# Substitutions in a nanobody designed against a YlzJ-like protein

The target was a YlzJ-like protein from the Paenibacillaceae, or possibly one domain of it.

Target sequence: MSNMHELKMAVTLEHHVVLTLEDGNSIVGLPKWGHRPEKVQIRTVEGAVWVMLEEIKHVTRIIPMQF

Starting nanobody (VHH): EVQLQASGGGLVQAGGSLRLSCAASGRTLINYTVAWFRQAPGKEREFVTAIKVKTETESYTDSVKGRFTISRDNAKNTVYLEMNSLKPEDTAVYYCATAYGYNYDRVRSESWYDYWGQGTQVTVSS

Residues are numbered sequentially along each chain, not by an antibody scheme. The site lay mostly on the target's strands, including A48 to M52, with D23, R36 and E46 in loops and E55 in a helix. The starting nanobody met it through CDR2, CDR3 and the framework residues Y60 and K65.

All structures and binding outcomes here are in silico predictions, not measurements. Each design added substitutions to the best nanobody so far, called the reference, and was compared with it.

## 1. S59F and W112Y

With S59F in CDR2 and W112Y in CDR3, predicted binding was stronger, and this design became the reference. Serine had only grazed target A48 and V49, whereas phenylalanine packed against V49, as did the binder's Y104 before the change. Y104 now reached target L21 and D23 instead. Position 112 made no lasting contact in either form, so the hydrophobic ring at 59 was the likelier cause, although it was not tested separately.

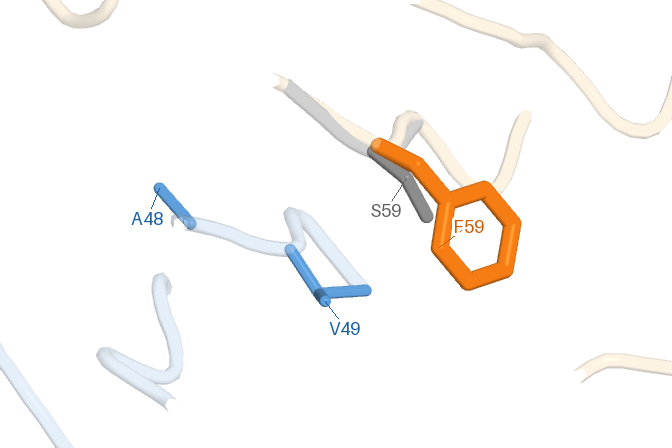
S59F beside target A48 and V49, with the old side chain in gray, the new one in orange and target residues in blue. Throughout, dashed lines are the polar contacts of just the one model drawn; only those that persist from model to model count as bonds in the text.

## 2. Y102R

Y102R in CDR3 gave a predicted gain and was carried forward. Arginine kept tyrosine's backbone hydrogen bond to target N25 but not its packing against D23. The binder's K52 and R108 lost salt bridges to target D23 and E46, with R108 bonding to the E46 backbone instead. These contacts did not explain the gain, though a positive charge may have suited the acidic surroundings of D23.

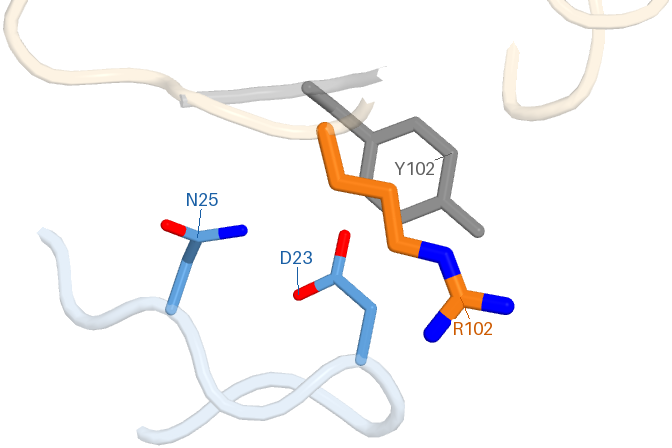
Y102R near target D23 and N25.

## 3. T57I and E58K

The CDR2 pair T57I and E58K produced a large predicted loss, with no reliable binding pose. T57 had made only light contact, but E58 had formed salt bridges with target R36 and K39 while packing and pairing its backbone with W50. Lysine would face two like charges, making repulsion a plausible cause.

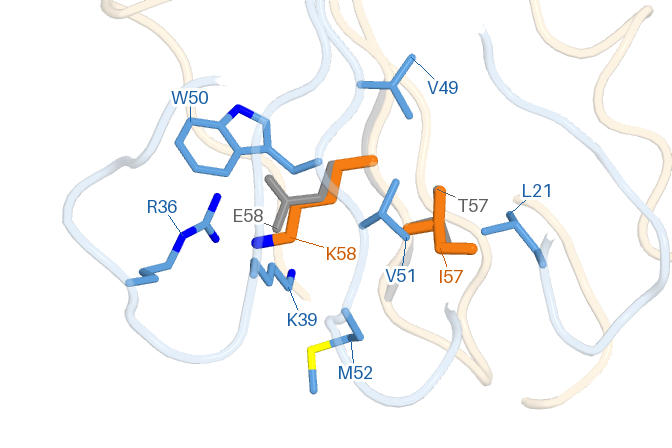
T57I and E58K, overlaid on the reference pose, near target R36, K39 and V49 to M52.

## 4. R102H and R108H

R102H and R108H, both in CDR3, were predicted to be neutral together, and the reference stood. H102 retained the backbone hydrogen bond to target N25, and H108 still lay against target E46 without bonding to its backbone. The binder's K52 regained its salt bridge to target D23, perhaps in compensation.

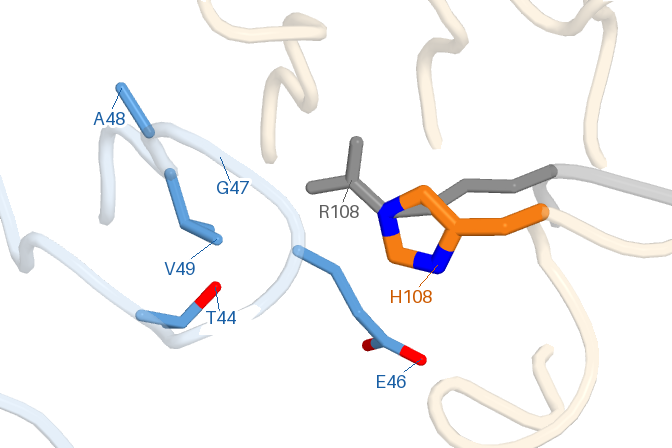
R108H beside target T44 and E46 to V49.

## 5. E56I and R102Y

Combining E56I in CDR2 with the reversion R102Y was predicted to be strongly deleterious. Both positions kept their backbone hydrogen bonds, to target K39 and N25 respectively, and the salt bridges lost in design 2 returned. The reversion undid an earlier gain, and isoleucine may have added to the cost by removing a negative charge near K39.

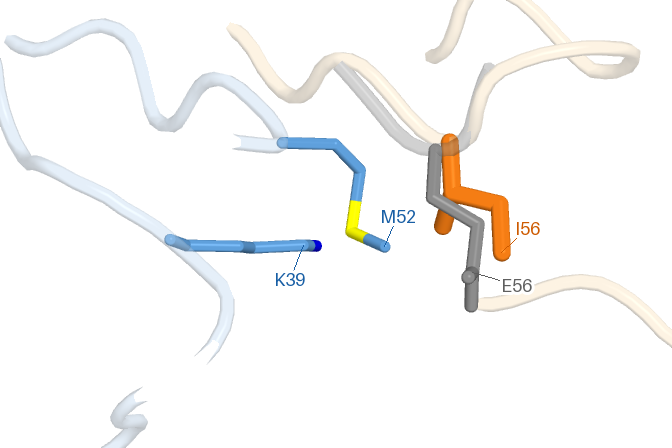
E56I near target K39 and M52.

## 6. E56W and F59Y

E56W with F59Y, both in CDR2, was expected to hurt binding. Tryptophan kept the backbone bond to target K39 and added packing against it, while tyrosine still rested on target V49. In CDR3, R102 lost its bond to target N25, and Y104 exchanged packing on target I27 for packing on D23.

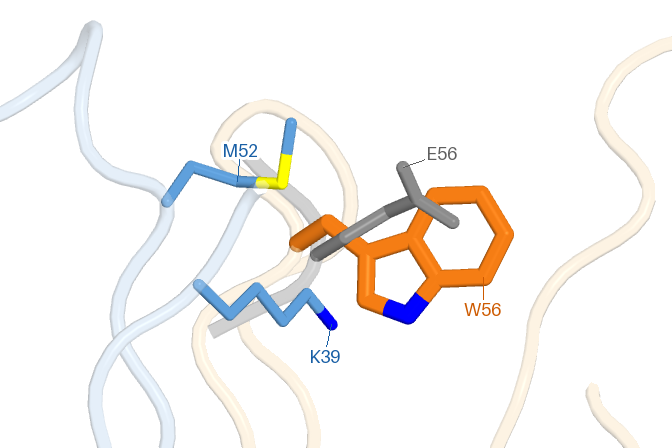
E56W near target K39 and M52.

## 7. F59Y

F59Y alone made predicted binding much weaker. The ring still packed against target V49, and the binder even gained contacts elsewhere, so the contacts offered no explanation. The added hydroxyl may have been costly to bury in a hydrophobic spot. The milder loss in design 6 suggested that E56W had offset some of the damage.

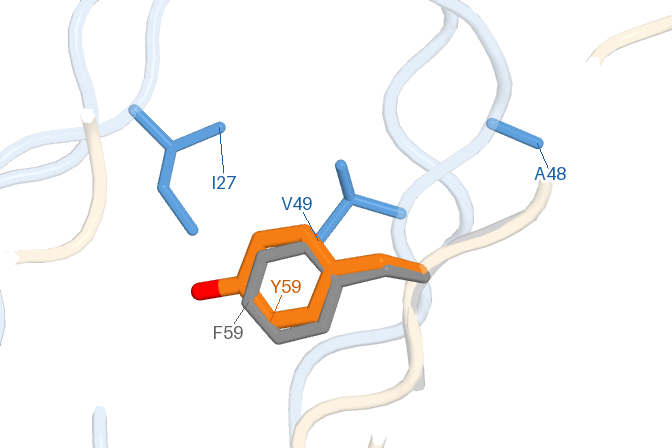
F59Y among target I27, A48 and V49.

## 8. E58V and Y104R

E58V in CDR2 and Y104R in CDR3 brought a large predicted loss, and the model could not place the nanobody with confidence. Valine could not form the salt bridges to target R36 and K39. Arginine replaced a ring that had covered target L21, N25 and I27 and hydrogen-bonded to D23. Either change could have been responsible.

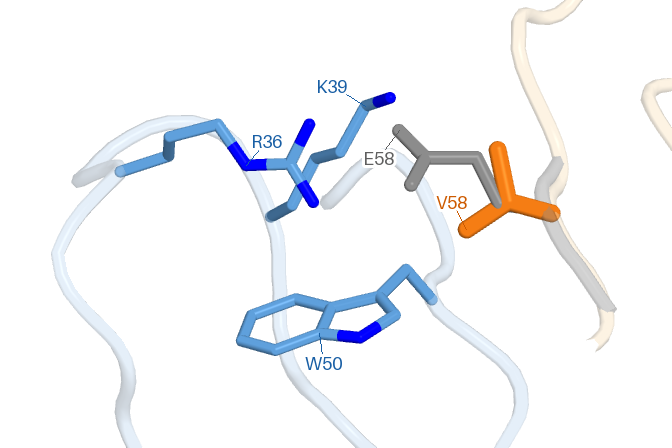
E58V, overlaid on the reference pose, near target R36, K39 and W50.

## 9. T57I

On its own, T57I left predicted binding about the same and was not kept. Like threonine, isoleucine brushed target V49, W50 and V51, and it came near L21 and I27 without packing firmly. Its tolerance here pointed to E58K as the main cause of the loss in design 3.

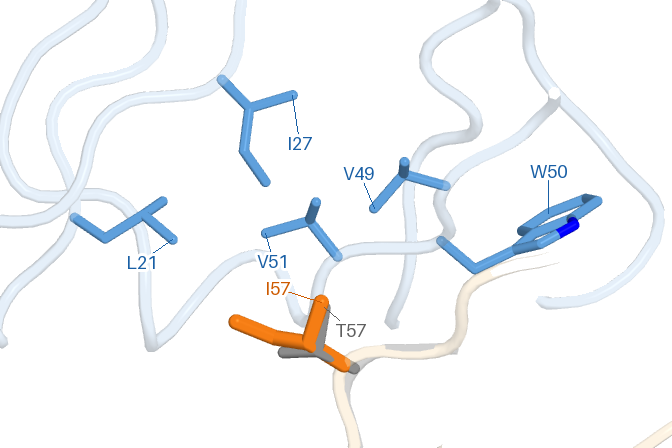
T57I facing target L21, I27 and V49 to V51.

## 10. E56N and F59Y

Predicted binding was far weaker with E56N and F59Y. Asparagine preserved the backbone bond to target K39 and added packing on M52, while Y59 stayed against target V49. Since F59Y alone had caused a comparable loss, the result said little about asparagine except that it provided no rescue.

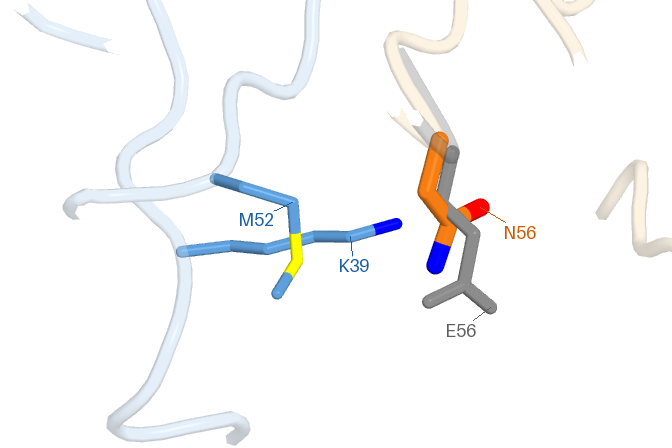
E56N near target K39 and M52.

## 11. T57W

T57W was expected to hurt binding severely, and no dependable pose emerged. Threonine and isoleucine, both compact and branched, had been accommodated beside the target's V49 to V51 strand. The much larger indole probably did not fit.

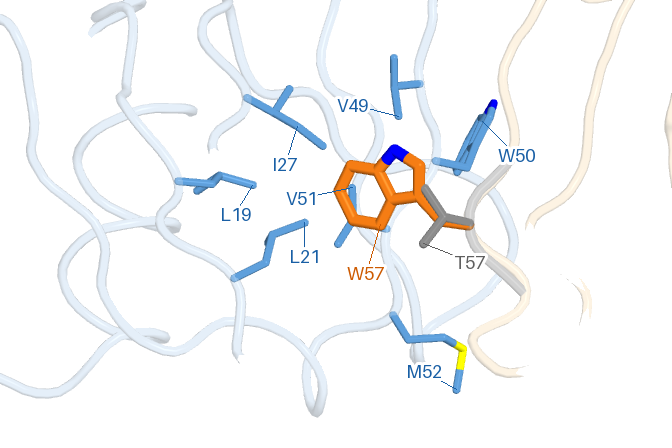
T57W, overlaid on the reference pose, near target L19, L21, I27 and V49 to M52.

## 12. K52R and Y104L

K52R in CDR2 and Y104L in CDR3 were together predicted to be beneficial, giving a new reference. K52 had held no stable contact in the previous reference, whereas the longer arginine formed a salt bridge with target D23. Leucine gave up tyrosine's contacts with target L21, I27 and D23, but still packed on N25 and added a backbone hydrogen bond to it. Arginine may have taken over the engagement of D23, although neither substitution was isolated.

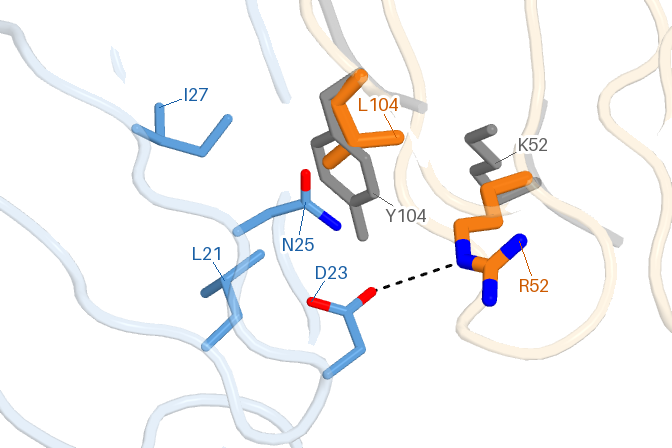
K52R and Y104L near target L21, D23, N25 and I27.

## 13. R102F and R108N

The CDR3 substitutions R102F and R108N led to a large predicted loss. F102 packed on target N25 but lost the backbone bond, and the binder's L104 lost both its contacts with N25. The short asparagine scarcely reached target E46, which R108 had packed against and bonded to. CDR3 thus appeared to loosen at two points.

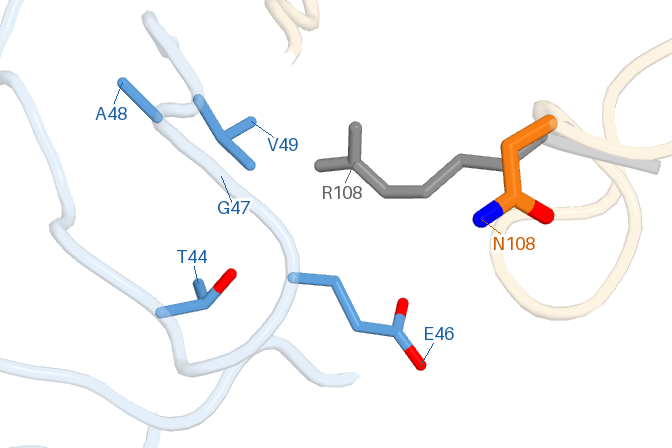
R108N beside target T44 and E46 to V49.

## 14. T55S and L104G

T55S in CDR2 with L104G in CDR3 was predicted to be highly deleterious, leaving the pose uncertain. T55 had packed against target E55, and L104 against target N25. Both substitutions removed packing surface, and glycine may also have made CDR3 too flexible.

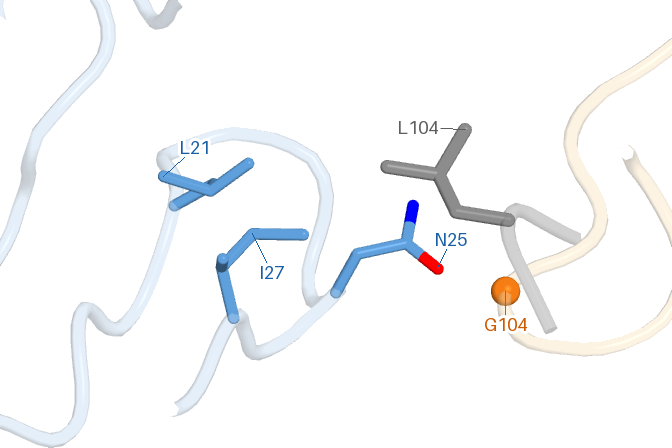
L104G, overlaid on the reference pose, near target L21, N25 and I27.

## 15. T55Y and R108N

T55Y with R108N weakened predicted binding. Tyrosine packed on target E55 as threonine had, and the binder's L104 gained contact with target I27, but N108 again fell almost out of reach of target E46. That lost contact was the most visible cost, though T55Y could have contributed.

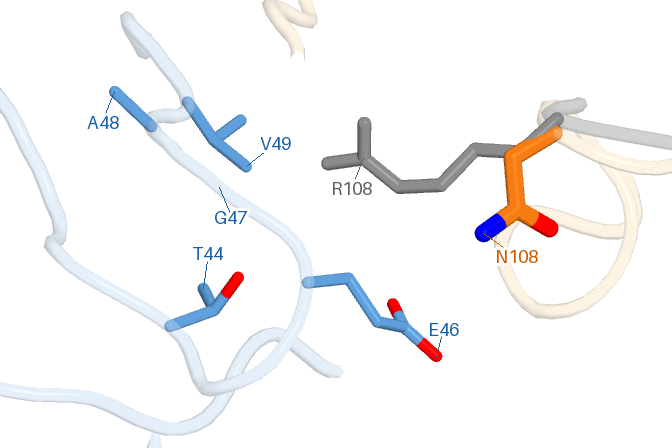
R108N near target T44 and E46 to V49.

## 16. T57M and R102D

T57M and R102D together gave a predicted loss. The flexible methionine packed against target L21, I27, V49 and V51, but aspartate placed a negative charge near target D23. The backbone bonds from binder positions 102 and 104 to target N25 both disappeared. Repulsion may have outweighed any benefit of the extra packing.

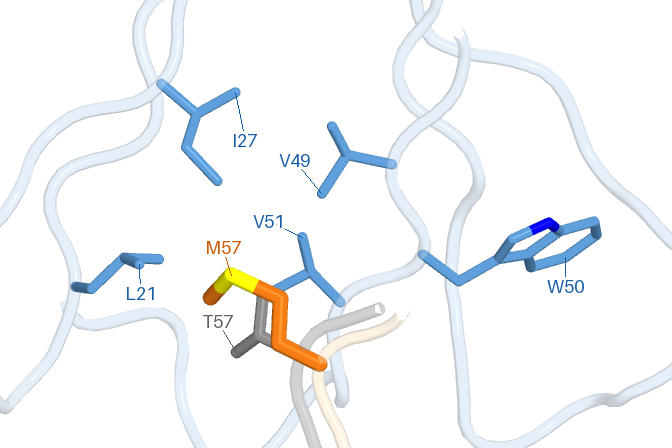
T57M among target L21, I27 and V49 to V51.

## 17. T55Y and F59L

The CDR2 pair T55Y and F59L was expected to hurt binding greatly. Y55 and L59 still packed on target E55 and V49 respectively, so the contacts did not account for the loss. Leucine may have filled the space less well than phenylalanine, but T55Y was never tested alone.

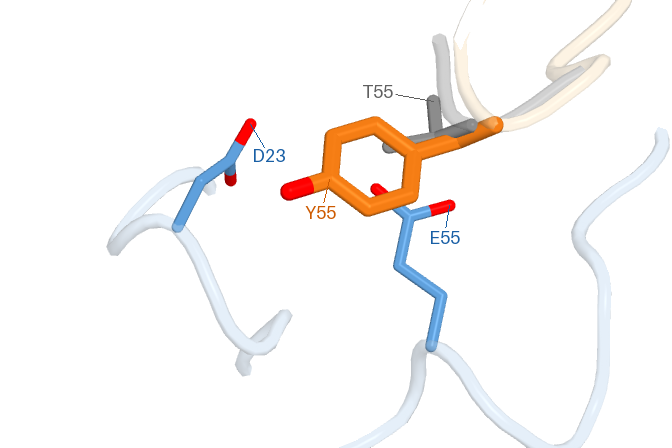
T55Y near target D23 and E55.

## The final design and what the target favored

Design 12 was the best overall, carrying K52R, S59F, Y102R, Y104L and W112Y. Its predicted binding was far stronger than that of the starting nanobody, and its interface was modelled with confidence.

Final sequence: EVQLQASGGGLVQAGGSLRLSCAASGRTLINYTVAWFRQAPGKEREFVTAIRVKTETEFYTDSVKGRFTISRDNAKNTVYLEMNSLKPEDTAVYYCATAYGRNLDRVRSESYYDYWGQGTQVTVSS

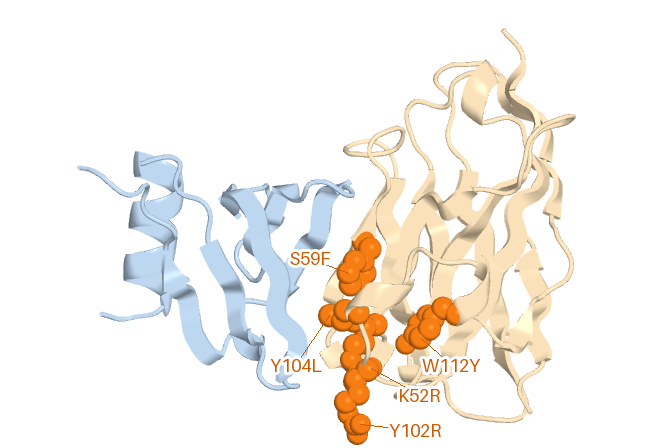
The final complex, with the target in pale blue, the binder in pale orange and side chains differing from the start as orange spheres.

The predictions favored a binder anchored along the target's A48 to W50 strand, through backbone pairing by E58 and Y60. Position 58 appeared to need an acid facing target R36 and K39, and position 59 did best with phenylalanine against target V49. Compact residues suited position 57. T55 and E56 were retained, though their replacements were tested only in pairs.

Near the target's acidic loops, the predictions favored arginine at binder position 52 for D23, at 102 beside D23 and N25, and at 108 for E46, although histidines at the last two were tolerated together. At 104, leucine combined with R52 provided packing and a backbone bond to target N25.

The clearest substitutions to avoid were tyrosine at 59, tryptophan at 57 and lysine at 58. Less certainly, the predictions also disfavored an acid at 102, glycine or arginine at 104, and a side chain at 108 too short to reach target E46.